Side-chain variation in a nanobody against a NUDIX hydrolase

A surface that mixes charged and nonpolar side chains poses a chemical problem: a binder must cover the greasy groups without stripping water from charges it cannot pair. The target here, a NUDIX hydrolase, presented such a mixture across its helices and neighboring loops, and the binder was a 116-residue nanobody. All structures and binding outcomes below came from computation, not from experiment.

Target sequence: MHPPQPLMILVAGPYRSGTGDDPALIAANVRAMNDMAVRLFRAGHLPVLGEWFALPLIEHAGSRQIGDEIFNEIFHPVARRLVARCDACLRIGGPSKGADEMVELSRSMGKQVFFSFDEVPGCA

Starting nanobody: QLQLVESGGGLVQAGGSMRLSCAASGSTFGNLDGWHRQAPGKQRELVAAILDGYTSYDDSVKGRFTISRDNTKNTVYLQMNSLKVEDTAVYYCARENLLIPFQTYWGQGTQVTVSS

Folding the sequences together gives this model.
Amino acid sequence: MHPPQPLMILVAGPYRSGTGDDPALIAANVRAMNDMAVRLFRAGHLPVLGEWFALPLIEHAGSRQIGDEIFNEIFHPVARRLVARCDACLRIGGPSKGADEMVELSRSMGKQVFFSFDEVPGCA
Amino acid sequence: QLQLVESGGGLVQAGGSMRLSCAASGSTFGNLDGWHRQAPGKQRELVAAILDGYTSYDDSVKGRFTISRDNTKNTVYLQMNSLKVEDTAVYYCARENLLIPFQTYWGQGTQVTVSS
Repeated sequence: MHPPQPLMILVAGPYRSGTGDDPALIAANVRAMNDMAVRLFRAGHLPVLGEWFALPLIEHAGSRQIGDEIFNEIFHPVARRLVARCDACLRIGGPSKGADEMVELSRSMGKQVFFSFDEVPGCA
Repeated sequence: QLQLVESGGGLVQAGGSMRLSCAASGSTFGNLDGWHRQAPGKQRELVAAILDGYTSYDDSVKGRFTISRDNTKNTVYLQMNSLKVEDTAVYYCARENLLIPFQTYWGQGTQVTVSS
């Protein structure tokens, strides 16, 4: 009998894409990724979002706005390092160049890629 | 834990200006911040919102009000210009942290009164 294996799963989805830069719609995209993370946790996995690691580092390093020098130094490299440590990527939501880049990076490193929660094996 | 403290309200004549401040504790990134207002006998309404430098405004205040954020002070501002009597309300700041999205936190409110 083969026991289920817990995975470290990066959740990738749109941030600004599809929002017209409306704060409420951007927030809705973030909530969707966080809600999926809770579902992955309850299925026995370890969910990861890049923002969970990057934003505290960016703040502590003294960034004053998105896209400044400190923000750009940290945000994308953190995401790349996380892909290397994750077992899989779960792509959710609508069109997003950034989310698709995380999928392609995951594939280039030989990681599993899922496109819906139903594809993720349960391990509870 | 998370605290929001409004300041800057008061009495102002129509056509005047006023700046509200909302000092927050906690993380500066990943917050959906907003200013809401509640006029007597009316429901609380969203006036302006800001997330990561992106802003939106209720149509009744667009062009007159500006929401901004100073991340070094963890403070959100509402600059109110060309004030009208109908802007009279209690103004509340609100914050939802999207990394820990359990609830919206509210300040105690500050009264803005615009006289003719």

Residues were numbered sequentially along each chain, without an antibody numbering scheme. Each round edited the baseline, meaning the best design so far, within the nanobody's binding loops, CDR1, CDR2 and CDR3.

Round 1 made the edit S56L in CDR2, where the serine had rested against target P23. Predicted affinity fell, and the serine was kept. The variant could not be placed reliably on the target, so its contacts were unknown, but the space beside the proline ring may have been too tight for leucine.

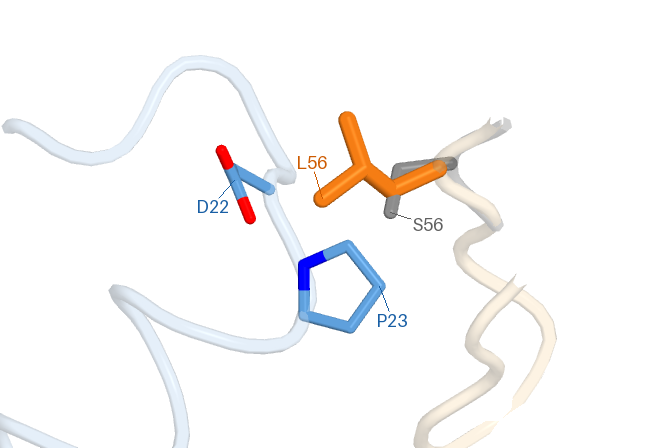
The S56L edit near target D22 and P23, with the old side chain gray, the new one orange and target residues blue. Here and below, any dashes link polar atoms that lie close in one sampled model; the text goes by what most predictions agree on, which may be fewer bonds.

Round 2 combined Y54I in CDR2 with E96R and L98V in CDR3. The tyrosine had hydrogen-bonded to target R16 and lain against R16, D21 and I26. The glutamate had formed a salt bridge with target R31, while the leucine had touched target A27 and V30 and made a backbone hydrogen bond to N34. This variant scored below the baseline and gave no dependable model of the complex. An arginine facing another arginine was a plausible liability, as was the lost tyrosine hydroxyl, but the effects could not be separated.

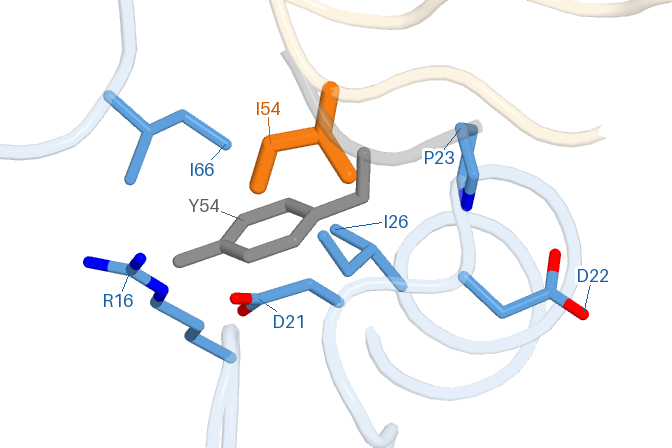
The Y54I edit beside target R16, D21, P23 and I26.

Round 3 changed CDR1 with G26A, F29L and L32D. The glycine had only grazed target E59, the phenylalanine had sat among target L55, I58, E59 and S63, and the leucine had met target P23. Predicted binding was reduced, and the binding geometry became uncertain. Shrinking the aromatic side chain or putting a charge against proline could each have cost nonpolar contact.

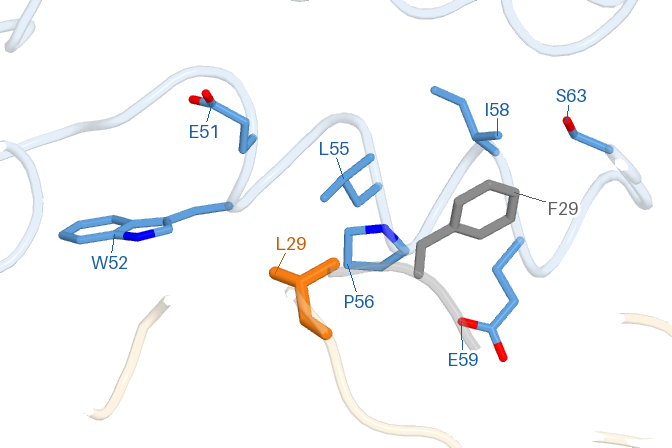
The F29L edit, laid onto the baseline pose, near target L55, I58, E59 and S63.

Round 4 tested L99R in CDR3, where the leucine had made only glancing contact with target E51, W52 and L55. Predicted binding was essentially unchanged, and the baseline stood. The arginine lay against target W52 and L55, while nanobody S27 lost its hydrogen bond to target E59. The long hydrocarbon stem of arginine may have stood in for leucine, with any gain offset elsewhere.

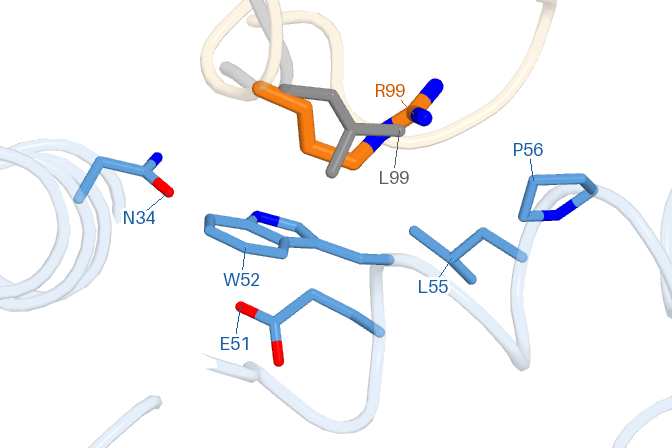
The L99R edit beside target E51, W52 and L55.

Round 5 applied F29I alone, replacing the ring that had contacted target L55, I58, E59 and S63. The edit was predicted to impair binding, and no trustworthy arrangement of the two chains emerged. Because isoleucine is also hydrophobic, the result suggested that this patch needed the reach or flat shape of phenylalanine as well as its greasiness.

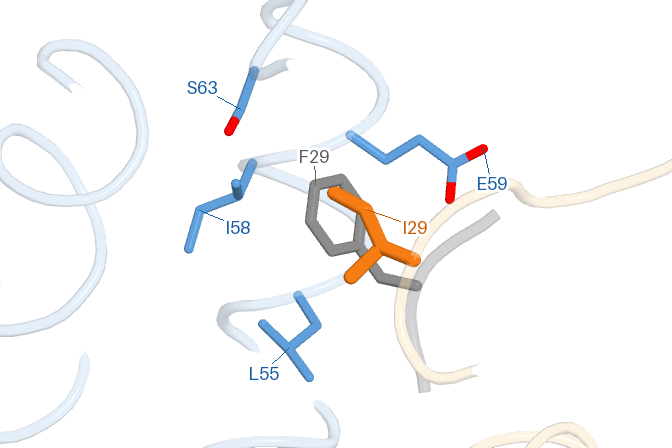
The F29I edit among target L55, I58, E59 and S63.

Round 6 introduced L51G in CDR2, where the leucine had covered P23, I26 and A27 on a target helix. Predicted affinity fell, leaving the nanobody's placement unresolved. Glycine has no side chain, so it probably left this nonpolar face uncovered and may also have loosened the loop.

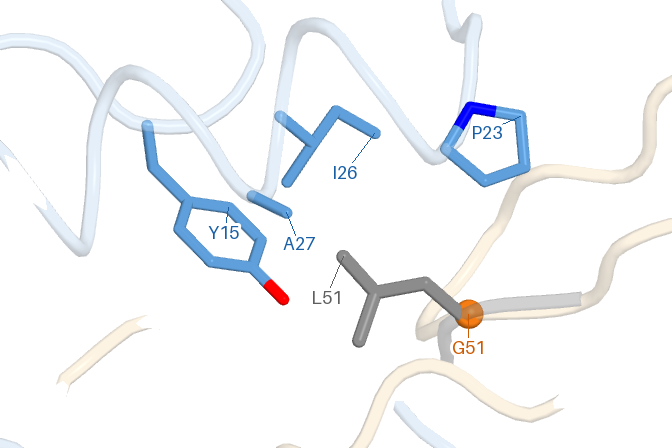
The L51G edit, laid onto the baseline pose, near target P23, I26 and A27.

Round 7 made D52N in CDR2. The aspartate had hydrogen-bonded to target Y15 and touched I66. The variant scored below the baseline, and its contacts could not be assigned with confidence. Asparagine has nearly the same shape but no charge, so the carboxylate was probably the better partner for the tyrosine hydroxyl.

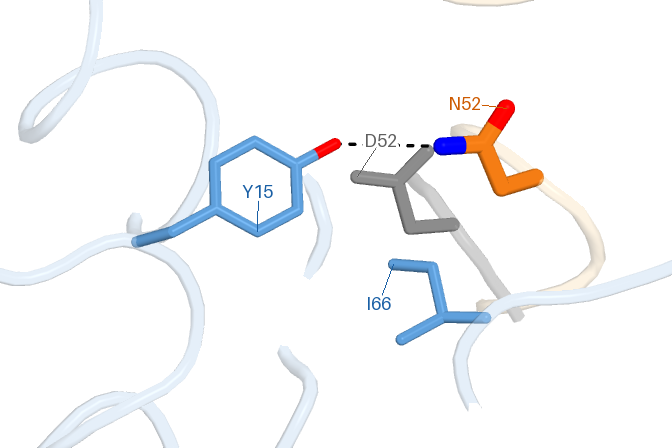
The D52N edit beside target Y15 and I66.

Round 8 joined F29K, L32D and L99M. The old residues had, respectively, occupied the patch around target L55 and I58, leaned on target P23, and brushed target E51, W52 and L55. Predicted binding was reduced, with no reliable complex to inspect. Charges at formerly nonpolar contacts would be costly to remove from water, although no one edit could be blamed.

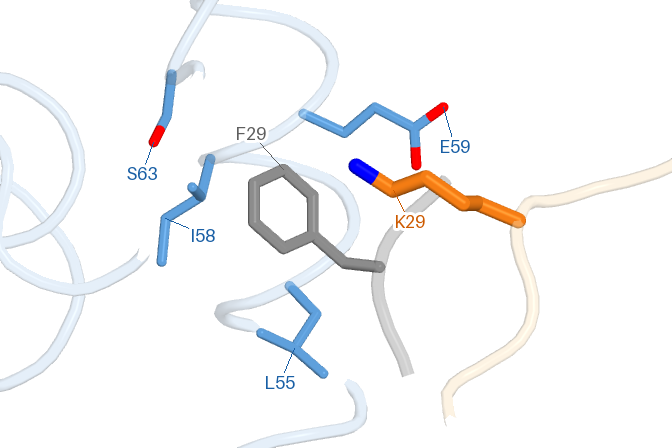
The F29K edit, laid onto the baseline pose, near target L55, I58, E59 and S63.

Round 9 brought together F29R, E96W and P101H. The phenylalanine had covered target L55 and I58, the glutamate had paired with target R31, and the CDR3 proline had made no lasting contact. The combination was predicted to impair binding, and its orientation on the target was unsettled. Loss of either the phenyl ring or the salt bridge could have been responsible. The starting design remained the baseline.

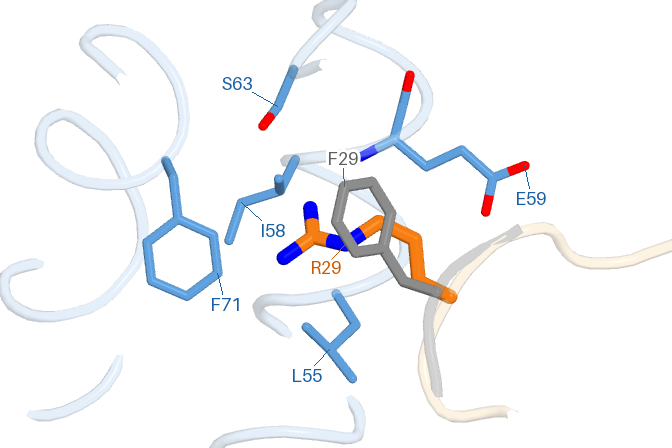
The F29R edit, laid onto the baseline pose, near target L55, I58, E59 and F71.

Round 10 tested I100P in CDR3, where the isoleucine had not consistently reached the target. Predicted affinity rose sharply, and the variant became the baseline. The proline rested against target W52. In CDR1, F29 gained a backbone hydrogen bond to target E59 and contact with Q65, and nanobody L32 reached target A27. Meanwhile, nanobody S27 lost its hydrogen bond to target E59, T28 lost its packing there, and nanobody A49 parted from target P23. Proline often sits well against an aromatic ring, and its restricted backbone may also have held CDR3 in a shape that seated the whole nanobody better.

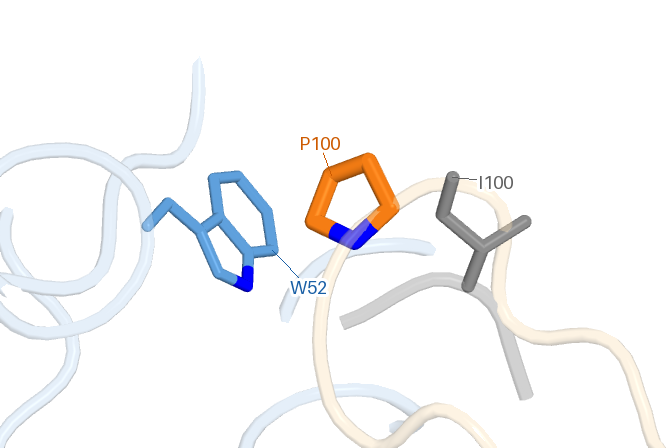
The I100P edit beside target W52.

Round 11 edited each loop, with T28I, T55V and F102T. Nanobody T28 had hydrogen-bonded to target E59 through both backbone and side chain, T55 had skimmed target P23, and F102 had lain against target N34 and W52. Predicted binding was improved, and all three edits were carried forward. The isoleucine kept the backbone bond and pressed against target E59 and R64, whereas the valine and the new threonine made only marginal contacts. Nanobody A49 regained target P23, and P100 reached target N34. Nanobody F29 lost its backbone bond, and Y54 and T72 lost contact with target P23 and R64, respectively. Covering the hydrocarbon portions of the charged target side chains may have helped, but this round alone could not assign credit.

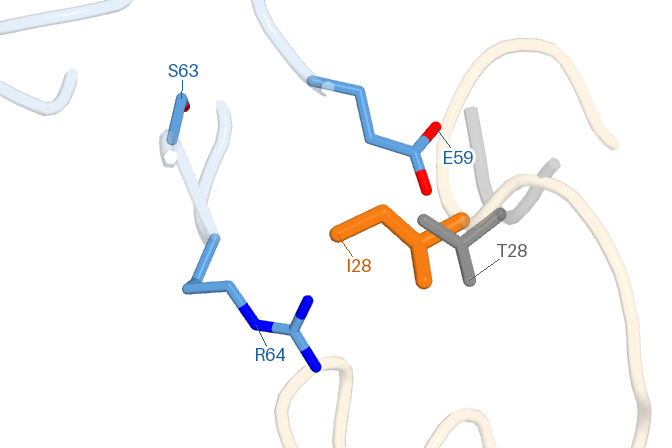
The T28I edit near target E59, S63 and R64.

Round 12 combined L32P, V55A and L99F. In the new baseline, L32 touched target P23 and A27, V55 grazed target D21 and P23, and L99 nestled among target E51, W52, L55 and P56. The variant scored far below the baseline and could not be positioned with any certainty. Proline may have distorted CDR1, or the rigid phenyl ring may have crowded a site that leucine already filled.

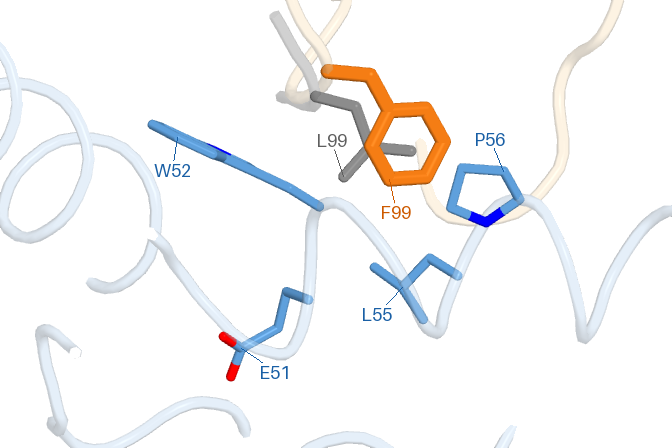
The L99F edit among target E51, W52, L55 and P56.

Round 13 made the reversion I28T, removing the side chain that had lain along target E59 and R64. Predicted affinity fell steeply, so the isoleucine stayed. Threonine restored its side-chain hydrogen bond to target E59, and nanobody F29 recovered its backbone bond to that residue but lost contact with target R64. This round isolated position 28 and supported T28I as the useful edit in round 11. Nonpolar coverage was apparently worth more here than added hydrogen bonds, perhaps because water could satisfy the glutamate equally well.

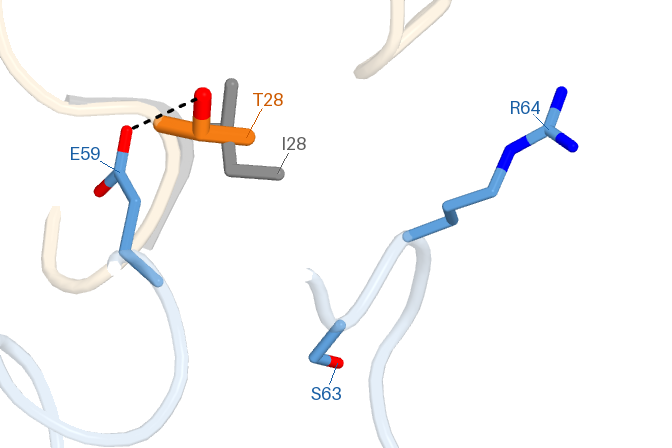
The I28T edit near target E59, S63 and R64.

Round 14 tried L98W, at a leucine that had contacted target A27 and hydrogen-bonded through its backbone to N34. Predicted binding was greatly reduced. The tryptophan kept that bond and met target Y15 and V30 in place of A27. Nanobody E96 gained packing against target R31, but P100 lost touch with target N34. The bulky ring may have displaced CDR3, making new contacts at the expense of overall fit.

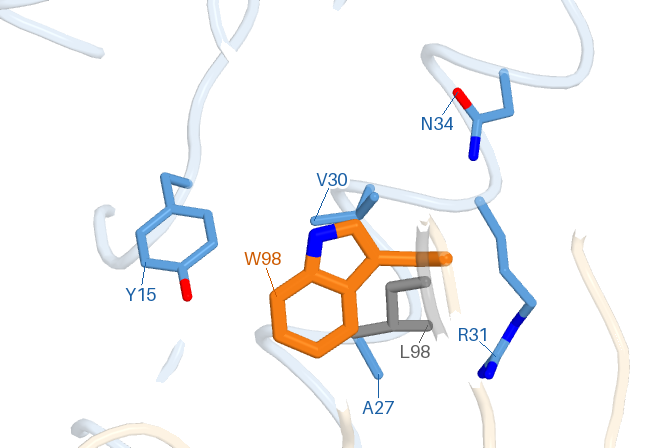
The L98W edit near target Y15, A27, V30 and N34.

Round 15 applied I28N, F29Y and D52V. The isoleucine had covered target E59 and R64, the phenylalanine had spanned target L55, I58, E59 and the loop from S63 to I66, and the aspartate had bonded to target Y15. Together the edits were predicted to impair binding severely. The tyrosine made hydrogen bonds to target S63 and the backbone of Q65 and I66, but the asparagine kept only its backbone bond to target E59, and the valine touched only target Q65. Nanobody framework residue N71 also lost its bond to the backbone of target R64. The new polar contacts seemingly did not repay these losses, and the tyrosine's own effect remained unknown.

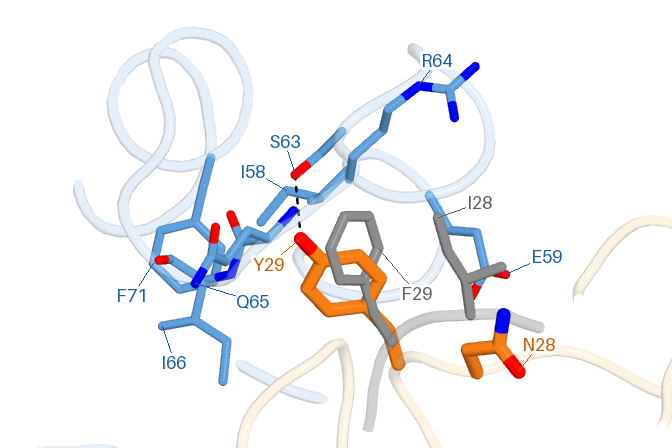
The F29Y and I28N edits near target E59, S63, R64, Q65 and I66.

Round 16 grouped G26Y, F29N and L98I. The glycine had been at the fringe of target E59, the phenylalanine had bridged the target's helix and loop, and the leucine had met target A27 and N34. The design scored far below the baseline. The tyrosine found no stable partner, the asparagine retained only a faint touch on target E59, and nanobody I28 lost target R64. Since I98 preserved the leucine's contacts and added target V30, the vacated phenylalanine site was the likeliest cause, though it was not tested separately.

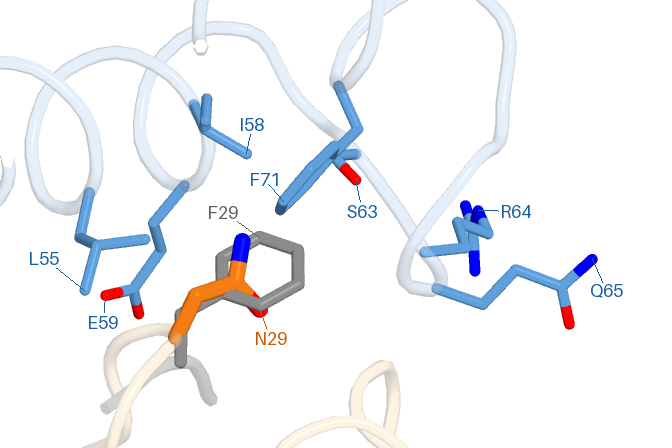
The F29N edit near target L55, I58, E59 and R64.

Round 17 made Q103G in CDR3, where the glutamine had no persistent contact with the target. Predicted affinity rose, and the edit was kept. The glycine made no steady contact either, so the interface did not explain the gain. An effect on loop conformation was one possibility.

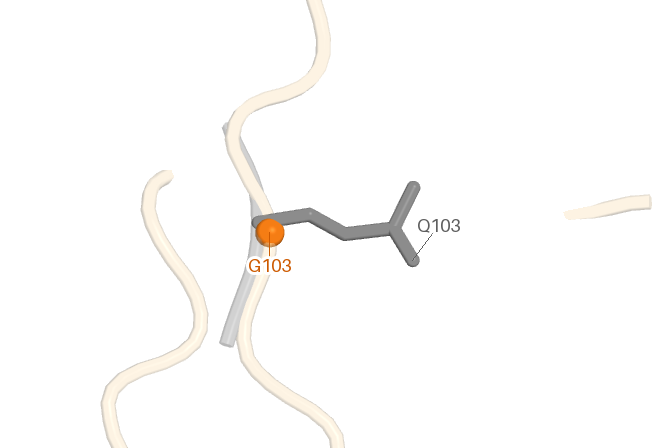
The Q103G edit, with no target residue close enough to be drawn.

The best design overall came from round 17. It carried T28I, T55V, I100P, F102T and Q103G, had a confidently modelled interface, and was predicted to bind far better than the start.

Final nanobody: QLQLVESGGGLVQAGGSMRLSCAASGSIFGNLDGWHRQAPGKQRELVAAILDGYVSYDDSVKGRFTISRDNTKNTVYLQMNSLKVEDTAVYYCARENLLPPTGTYWGQGTQVTVSS

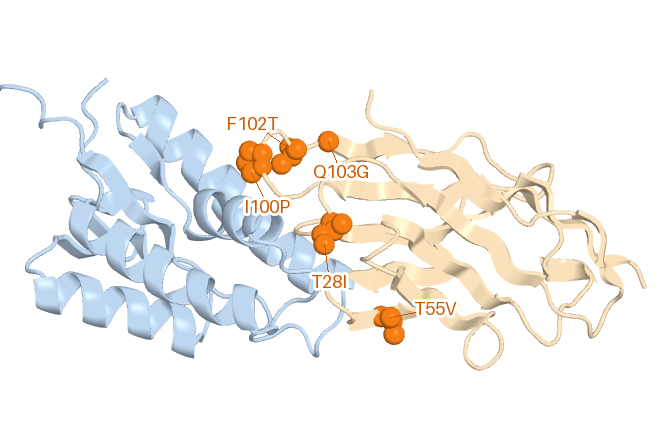
The whole final complex, with the target pale blue, the nanobody pale orange and side chains that differ from the start as orange spheres.

Against this target, the predictions favored closely fitted nonpolar side chains supported by specific polar partners. In CDR1, they favored isoleucine at 28 along target E59 and R64, and phenylalanine at 29 between target L55 and I58 and the adjoining loop. Leucines at nanobody positions 32, 51 and 98 covered the target helix bearing P23, I26 and A27, with a small serine at 56 alongside. Proline was strongly favored at nanobody position 100, against target W52, while position 99 accepted leucine or arginine and glycine was preferred at 103. The polar anchors were nanobody D52 with target Y15, Y54 with target R16, and E96 with target R31, although only the first was tested alone.

The predictions disfavored threonine at 28, isoleucine at 29, removal of the side chain at 51, loss of the charge at 52, and added bulk at 56 or 98. Every combination that replaced F29, L32 or E96 also scored below its baseline, which argued for keeping those nanobody residues as well.